# Reshaping a nanobody against an MmcQ/YjbR family protein

The surface this nanobody covers is mostly helical, with acidic side chains set around a patch of alanine, leucine and phenylalanine. It belongs to an MmcQ/YjbR family DNA-binding protein from the Terrabacteria group, and the sequence shown may be just one domain. Nothing here has been measured: all structures and effects on binding come from computation.

Target: MSDRPATVDDVHRIAAGMPHVTRIEGPKAGNAIYQVGGKSFVFFRTPRPDAVDPDTGEKYPDVIVIWVESEADKLALTQDPSSPFFTTPHFDGHPSVLVRASRLTEVAVSEVRELIQDAWLSRASKRRAQQWLSRDG

Starting nanobody: QVQLQESGGGLVQAGGSLRLSCAASAAISDFRKIGWYRQAPGKERAAAAAANRRGRVFAADSVKGRFTISRDNAKNTVYLQMNSLKPEDTAVYYCAAKDIGSRESYYWGQGTQVTVSS

Predicted structure:
Amino acid sequence: MSDRPATVDDVHRIAAGMPHVTRIEGPKAGNAIYQVGGKSFVFFRTPRPDAVDPDTGEKYPDVIVIWVESEADKLALTQDPSSPFFTTPHFDGHPSVLVRASRLTEVAVSEVRELIQDAWLSRASKRRAQQWLSRDG
Amino acid sequence: QVQLQESGGGLVQAGGSLRLSCAASAAISDFRKIGWYRQAPGKERAAAAAANRRGRVFAADSVKGRFTISRDNAKNTVYLQMNSLKPEDTAVYYCAAKDIGSRESYYWGQGTQVTVSS
């Protein structure tokens, strides 16, 4: 078995490793925003009131936002109640899914890689996406 | 060139069941997702149900609980089990698969007609 659980470092490494990526620092240290051509595709969200623990009311401190290509892709990730991927009313109609860093260990690194690659492809220009897709692997 | 071939459509009374099949010319485990779209007369094509290669599944609200997608990797075949059919389910059903491609690159089957009579 070679496909291990994902970590936060995997998210950073995979996102930064895509071509033409710029990392921008958010309001707090460690809240990286990864962009291609000025368009975000993965970012570490500051705590916000729409994403809170329902028992304590505390804002989740560790939300990662990942862009998706379509509503169908969003639902495929979020419809299963056991899924670590979720959304909030703030993101209704927005092509993104959320995951807590603390639940990344429920996701294989190969799946995180696919999700981040798909996020980058959804935001990159057609030319850059085609260049990526013409590579071996 | 990937080819997708649908089968299993037909005429069925409301409340009945059908199982659609989609045979692929390539290993279905190689697609990022594969699923079923449908187009009713006068409407745009819309996703009905899909699965990614990790086994995560989606179903549109209009068919949730009634349609079940499944796959047989050994036969390179994806199935749509359609239960409790309604006249509103009448449509051409298309198998569609997404490779690593542009944001809009899909392989499409020819479609199979499903007609649900009252």
């Amino acid at each position: 078995m070679s496909d291990r659980p994902a970590t936060v470092d995997d998210v950073h490494r995979i996102a930064a490793g895509m071509p033409h990526v710029t990392r921008i620092e958010g309001p707090k240290a460690g809240n990286a925003i990864y962009q291609v051509g000025g368009k975000s595709f993965v970012f570490f969200r500051t705590p916000r009131p729409d994403a809170v623990d329902p028992d304590t009311g505390e804002k989740y401190p560790d939300v990662i936002v990942i862009w998706v290509e379509s509503e169908a892709d969003k639902l495929a990730l979020t419809q299963d109640p056991s899924s670590p991927f979720f959304t909030t009313p703030h993101f209704d109609g927005h092509p993104s899914v959320l995951v807590r860093a603390s639940r990344l260990t429920e996701v294989a690194v190969s799946e995180v890689r696919e999700l981040i690659q798909d996020a980058w492809l959804s935001r990159a220009s057609k030319r850059r996406a085609q260049q990526w897709l013409s590579r071996d692997g | 060139q990937v080819q997708l071939q649908e089968s299993g459509g037909g005429l069925v009374q409301a409340g009945g069941s059908l199982r659609l099949s989609c045979a692929a010319s390539a290993a279905i485990s190689d697609f990022r997702k594969i699923g079923w779209y449908r187009q009713a007369p006068g409407k745009e094509r819309a996703a009905a149900a899909a699965a990614n290669r990790r086994g995560r599944v989606f179903a549109a609200d209009s068919v949730k609980g009634r349609f079940t997608i499944s796959r047989d990797n050994a036969k390179n075949t994806v199935y749509l089990q359609m239960n409790s059919l309604k006249p509103e389910d009448t449509a051409v059903y298309y198998c569609a698969a997404k490779d690593i491609g542009s944001r809009e690159s899909y392989y499409w089957g020819q479609g199979t007609q499903v007609t649900v009579s009252s």

Numbering runs sequentially along each chain rather than following an antibody scheme. All swaps are in the binder, and each round is built on and compared with the best design so far.

## Round 1: R to Y at position 32, G to I at position 101

What happens when CDR1 trades a charge for a ring and CDR3 gains bulk?

Prediction: Computed binding goes down sharply. Binder R32 starts in a salt bridge with target D118, while binder G101 only grazes target L133. The variant has no reliable pose. Tyrosine cannot form that salt bridge and isoleucine may constrain the loop, so either could be responsible.

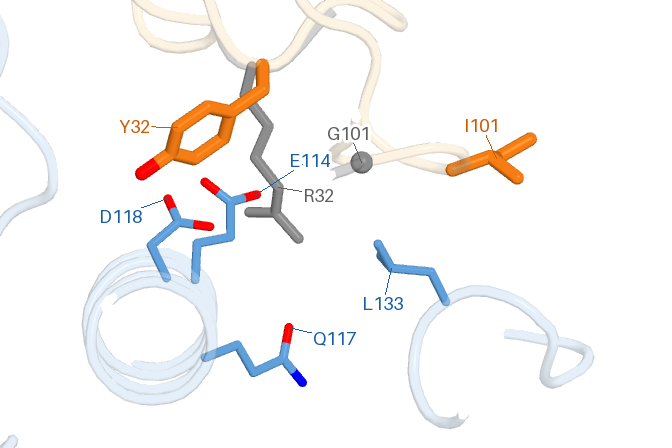
R to Y at 32 and G to I at 101, overlaid on the earlier pose near target D118 and L133, with old side chains gray, new ones orange and target residues blue. Throughout, dashed lines are the polar contacts of just the one model drawn; the text follows the consensus of the predictions, so the two can differ.

## Round 2: K to H at position 33, A to G at position 59, K to D at position 98, S to T at position 102

How does the binder fare with changes across all three loops?

Prediction: Predicted affinity is far lower, and the binder cannot be placed with confidence. Beforehand, its K33 and K98 pair with target D73 and E69, its A59 backbone hydrogen-bonds to target Q79, and its S102 brushes target L133. Histidine is mostly neutral and aspartate would repel E69, so lost charge pairing is a plausible cause.

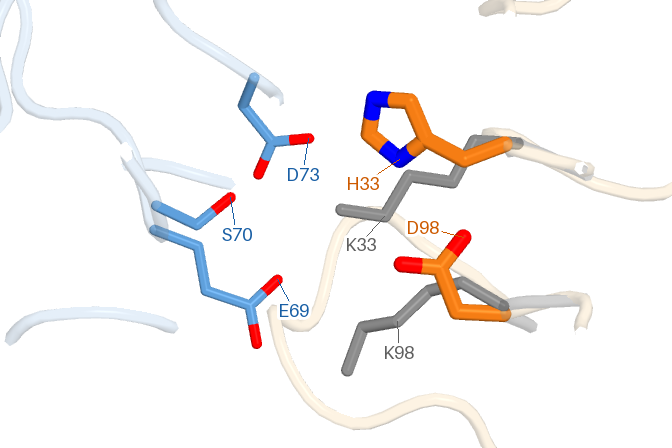
K to H at 33 and K to D at 98, overlaid on the earlier pose near target E69 and D73.

## Round 3: R to E at position 32, R to K at position 56

What follows from reversing a CDR1 charge while keeping one in CDR2?

Prediction: The modelled interaction gets much weaker, with no dependable pose. Glutamate would put like charges together where binder R32 meets target D118. Lysine may also fit less well than binder R56, which lies against target A76, L77 and F85 and pairs with E111.

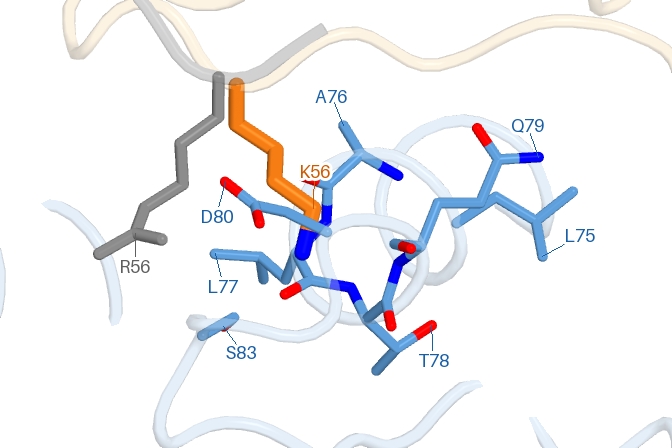
R to K at 56, overlaid on the earlier pose near target A76 and L77.

## Round 4: R to K at positions 53 and 54

Can lysines stand in for two neighbouring CDR2 arginines?

Prediction: This is a far poorer predicted binder, and its position is uncertain. Both original arginines form salt bridges with target E114, and binder R54 also reaches target D3 and S110. Charge is preserved, so arginine's reach or hydrogen-bonding geometry may matter at one or both sites.

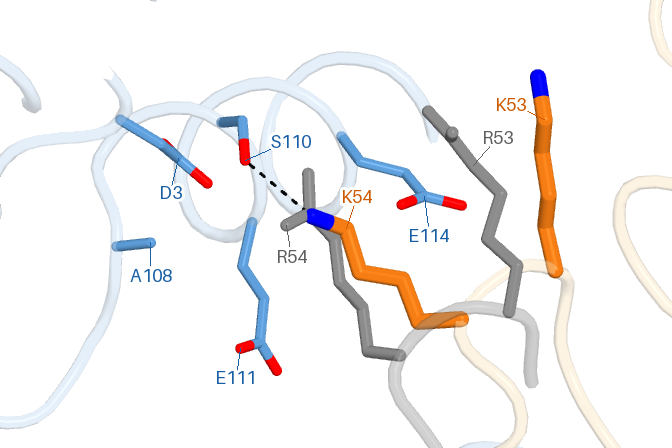
R to K at 53 and 54, with target D3, S110 and E114.

## Round 5: N to L at position 52, V to T at position 57

What if one CDR2 position becomes less polar and another more so?

Prediction: Predicted affinity is higher, and both swaps carry forward. Binder N52 has no stable contact, whereas leucine settles against target A76 and L77. Threonine, like the valine before it, only skims target L75, A76 and Q79. New hydrophobic packing is the likelier explanation, though neither swap is tried alone.

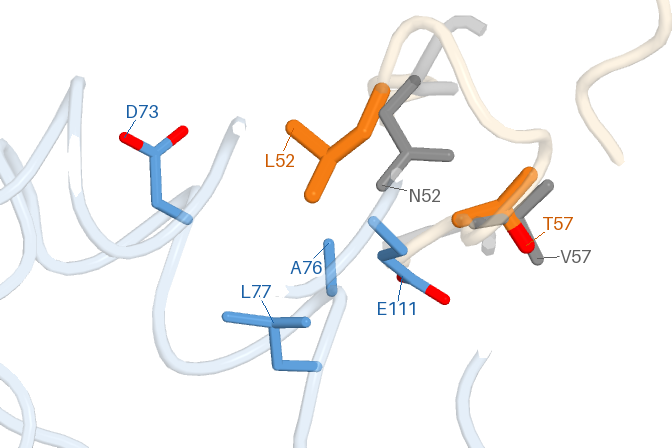
N to L at 52 and V to T at 57, with target A76 and L77.

## Round 6: R to Y at position 54

What does an aromatic ring do at this CDR2 site?

Prediction: Computed binding is essentially unchanged, so the best design so far keeps its arginine. Tyrosine gives up the salt bridges to target D3 and E114, but rests against target S110, E111 and E114 and hydrogen-bonds to the S110 backbone. Packing seems able to replace charge here.

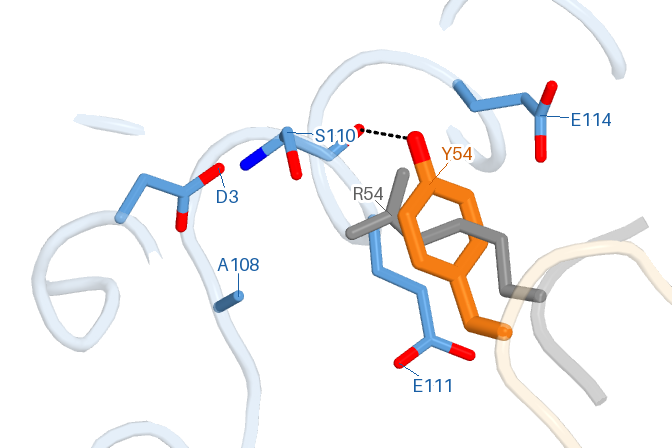
R to Y at 54, with target D3, S110, E111 and E114.

## Round 7: F to M at position 58, A to N at position 59

How does CDR2 respond to a flexible chain and an added amide?

Prediction: The pair is predicted to weaken binding greatly, leaving no trustworthy pose. Binder F58 originally covers target A72, L75 and A76, and methionine may cover them less well. Asparagine could also disturb the backbone bond from binder A59 to target Q79.

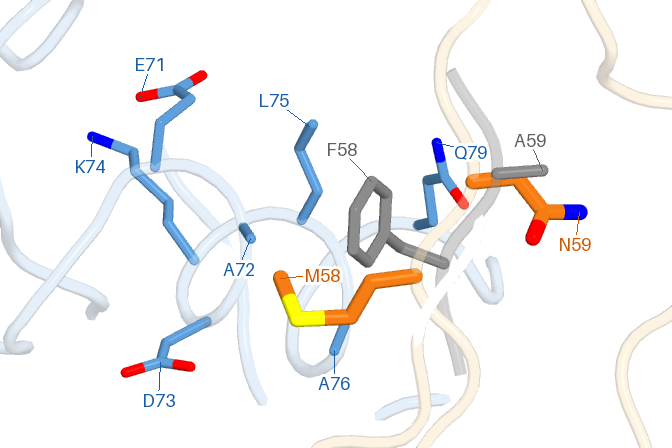
F to M at 58 and A to N at 59, overlaid on the earlier pose near target L75, A76 and Q79.

## Round 8: I to P at position 100

What does a proline do inside CDR3?

Prediction: The modelled interaction gets stronger, and proline is kept. Binder I100 leans on target L133, which proline hardly reaches, so the contacts do not explain the gain. Proline may hold the loop in a useful shape.

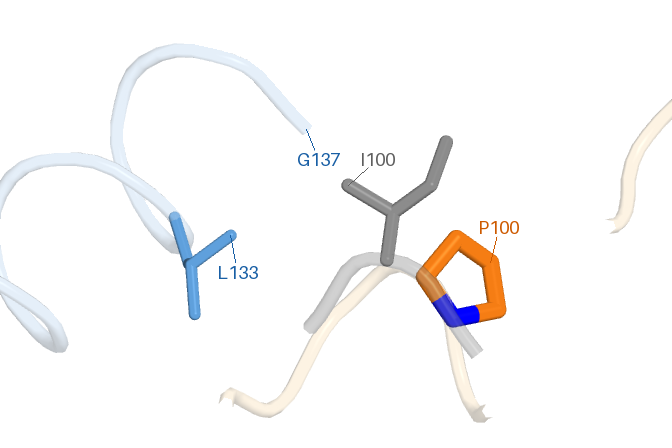
I to P at 100, with target L133.

## Round 9: R to M at position 53, R to Y at position 56, K to N at position 98, R to T at position 103

What comes of neutralising four positive side chains in CDR2 and CDR3?

Prediction: Computed binding drops steeply. Binder positions 53, 56 and 98 lose salt bridges to target E114, E111 and E69, and position 103 loses hydrogen bonds to the target backbone at L121 and A124. Methionine moves onto target D73, A76 and L77, and tyrosine lies on L77, S83 and F85. This packing, even with a new salt bridge from binder E104 to target K126, apparently cannot compensate.

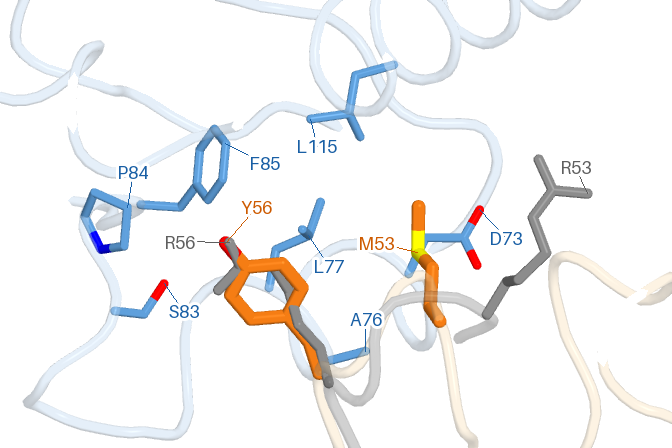
R to Y at 56 and R to M at 53, with target A76, L77 and F85.

## Round 10: R to G at position 32, R to S at position 53, F to L at position 58, S to K at position 102

What if three side chains shrink while one in CDR3 grows?

Prediction: Predicted affinity is much lower, and no convincing pose emerges. Glycine and serine cannot supply the arginines' salt bridges to target D118 and E114. Leucine offers less surface to target A72, L75 and A76, and lysine adds charge near target L133. The individual effects cannot be separated.

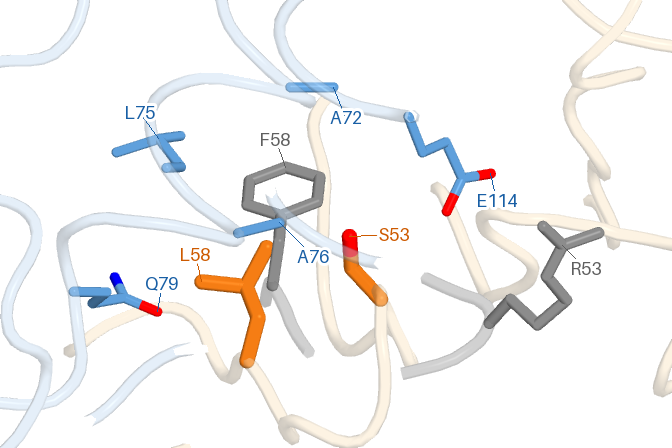
F to L at 58 and R to S at 53, with target L75, A76 and E114.

## Round 11: F to Y at position 58, S to L at position 102

How do an extra hydroxyl in CDR2 and a leucine in CDR3 fare?

Prediction: The variant is a much poorer predicted binder. Tyrosine covers the same target residues as phenylalanine, and leucine only brushes target Q130 and L133. Binder R32 loses a hydrogen bond to target Q117, while binder K98 gains packing against target E69. Such small changes do not account for the drop.

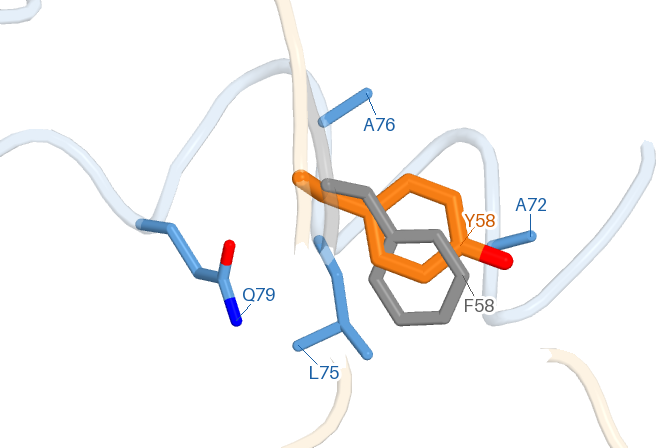
F to Y at 58, with target A72, L75 and A76.

## Round 12: R to L at position 54, R to N at position 103

What happens when CDR2 and CDR3 each give up an arginine?

Prediction: These swaps are predicted to strengthen binding, and both are retained. Leucine sheds the salt bridges but lies along target E111 and E114, whose carbon stems can accept nonpolar contact. Asparagine keeps the hydrogen bond to target L121 and loses that to A124. Binder R53 gains packing on target E114 and the G101 backbone bonds to target Q130, though binder R32 loses some contacts. Neither swap can take sole credit.

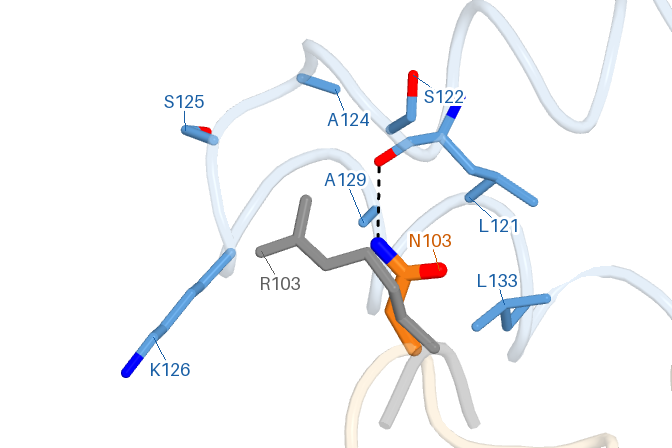
R to N at 103, with target L121, A124 and A129.

## Round 13: K to I at position 33, R to Y at position 56, F to Y at position 58, N to R at position 103

What do an isoleucine, two tyrosines and a restored arginine do together?

Prediction: Computed binding goes up, and all four carry forward in a shifted pose. Isoleucine trades lysine's salt bridges with target E69 and D73 for packing on A72 and D73. Binder R32 leaves its salt bridge with target D118 to take over both acids, while binder K98 loses E69.

Binder Y56 gives up target E111 but still covers A76, L77 and F85, and Y58 slides from target A72 toward Q79. Binder R103 regains its bond to target A124 and adds a backbone bond to E69. Both tyrosines appear in earlier losing variants, so their value may depend on the accompanying swaps.

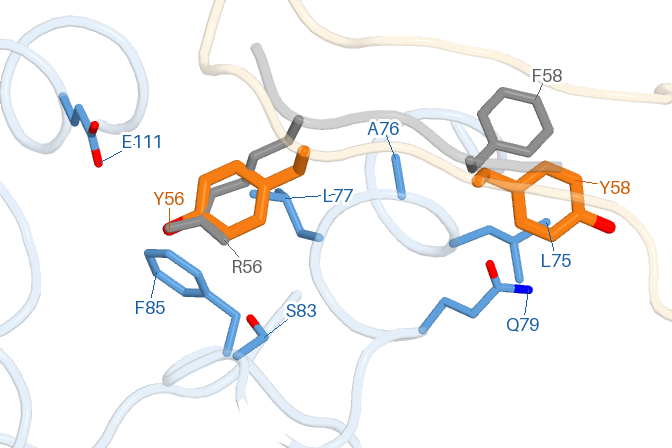
R to Y at 56 and F to Y at 58, with target A76, L77, Q79 and F85.

## Round 14: E to G at position 104

What follows from removing this acidic CDR3 side chain?

Prediction: The modelled interaction gets weaker, so glutamate stays. Binder E104 touches target S70 and hydrogen-bonds to the E71 backbone, whereas glycine makes no lasting contact. Binder Y58 and R103 also lose packing against target Q79 and S122, suggesting a wider loosening.

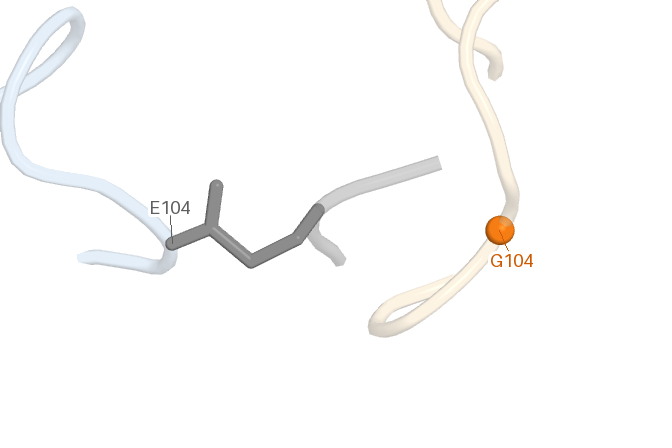
E to G at 104, with the old binder overlaid on the new pose and no target residue close enough to draw.

## Round 15: K to A at position 98, E to G at position 104

What if the same glycine comes with a second CDR3 swap?

Prediction: Predicted affinity is higher, and both swaps stay. Binder K98 by now only grazes target S70, and alanine makes no stable contact. Glycine sits lightly beside target E69 and S70. Since glycine alone loses ground, alanine makes the difference in this pairing. Removing both charges may let the loop settle, with the backbones of binder G101 and S102 now bonding to target E69.

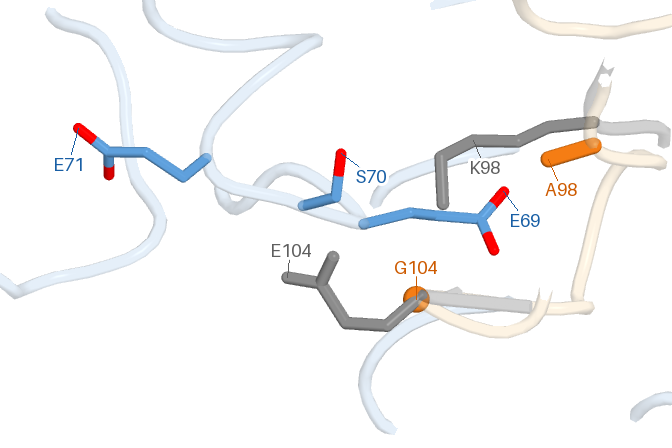
E to G at 104 and K to A at 98, with target E69, S70 and E71.

## What this target wants from a binder

The design from round 15 is the best overall, a far better predicted binder than the start, with a confidently modelled interface.

Final nanobody: QVQLQESGGGLVQAGGSLRLSCAASAAISDFRIIGWYRQAPGKERAAAAAALRLGYTYAADSVKGRFTISRDNAKNTVYLQMNSLKPEDTAVYYCAAADPGSRGSYYWGQGTQVTVSS

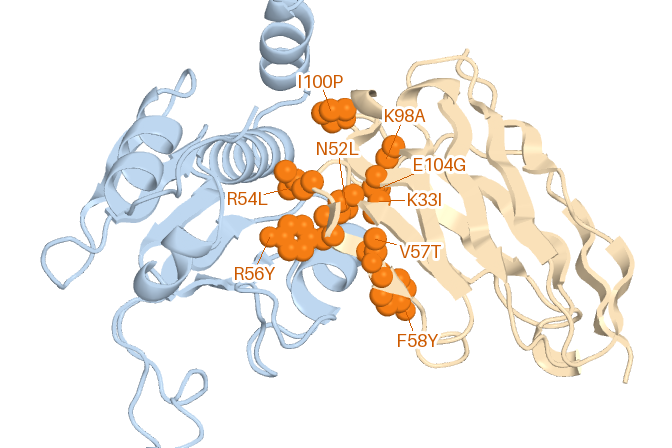
The final complex, with the target pale blue, the binder pale orange and side chains that differ from the start as orange spheres.

The predictions favor a hydrophobic centre, with binder I33, L52, Y56 and Y58 covering the target patch formed by A72, L75, A76, L77 and F85. Around it they favor three binder arginines: R32 for target E69 and D73, R53 for target E114, and R103 for the target backbone at L121 and A124. Binder position 54 needs no charge, and leucine there lies against target E111, E114 and L115.

Backbone bonds complete the interface, from binder A59 to target Q79 and from binder positions 101 to 103 to target E69. In CDR3, the predictions favor proline at 100 and, in the shifted pose, small residues at 98 and 104 together.

They disfavor glycine at 104 while lysine remains at 98. Every variant that replaces binder R32 or R53, or gives up the aromatic ring at 58, is also a far poorer predicted binder, although each carries other swaps that may share the blame.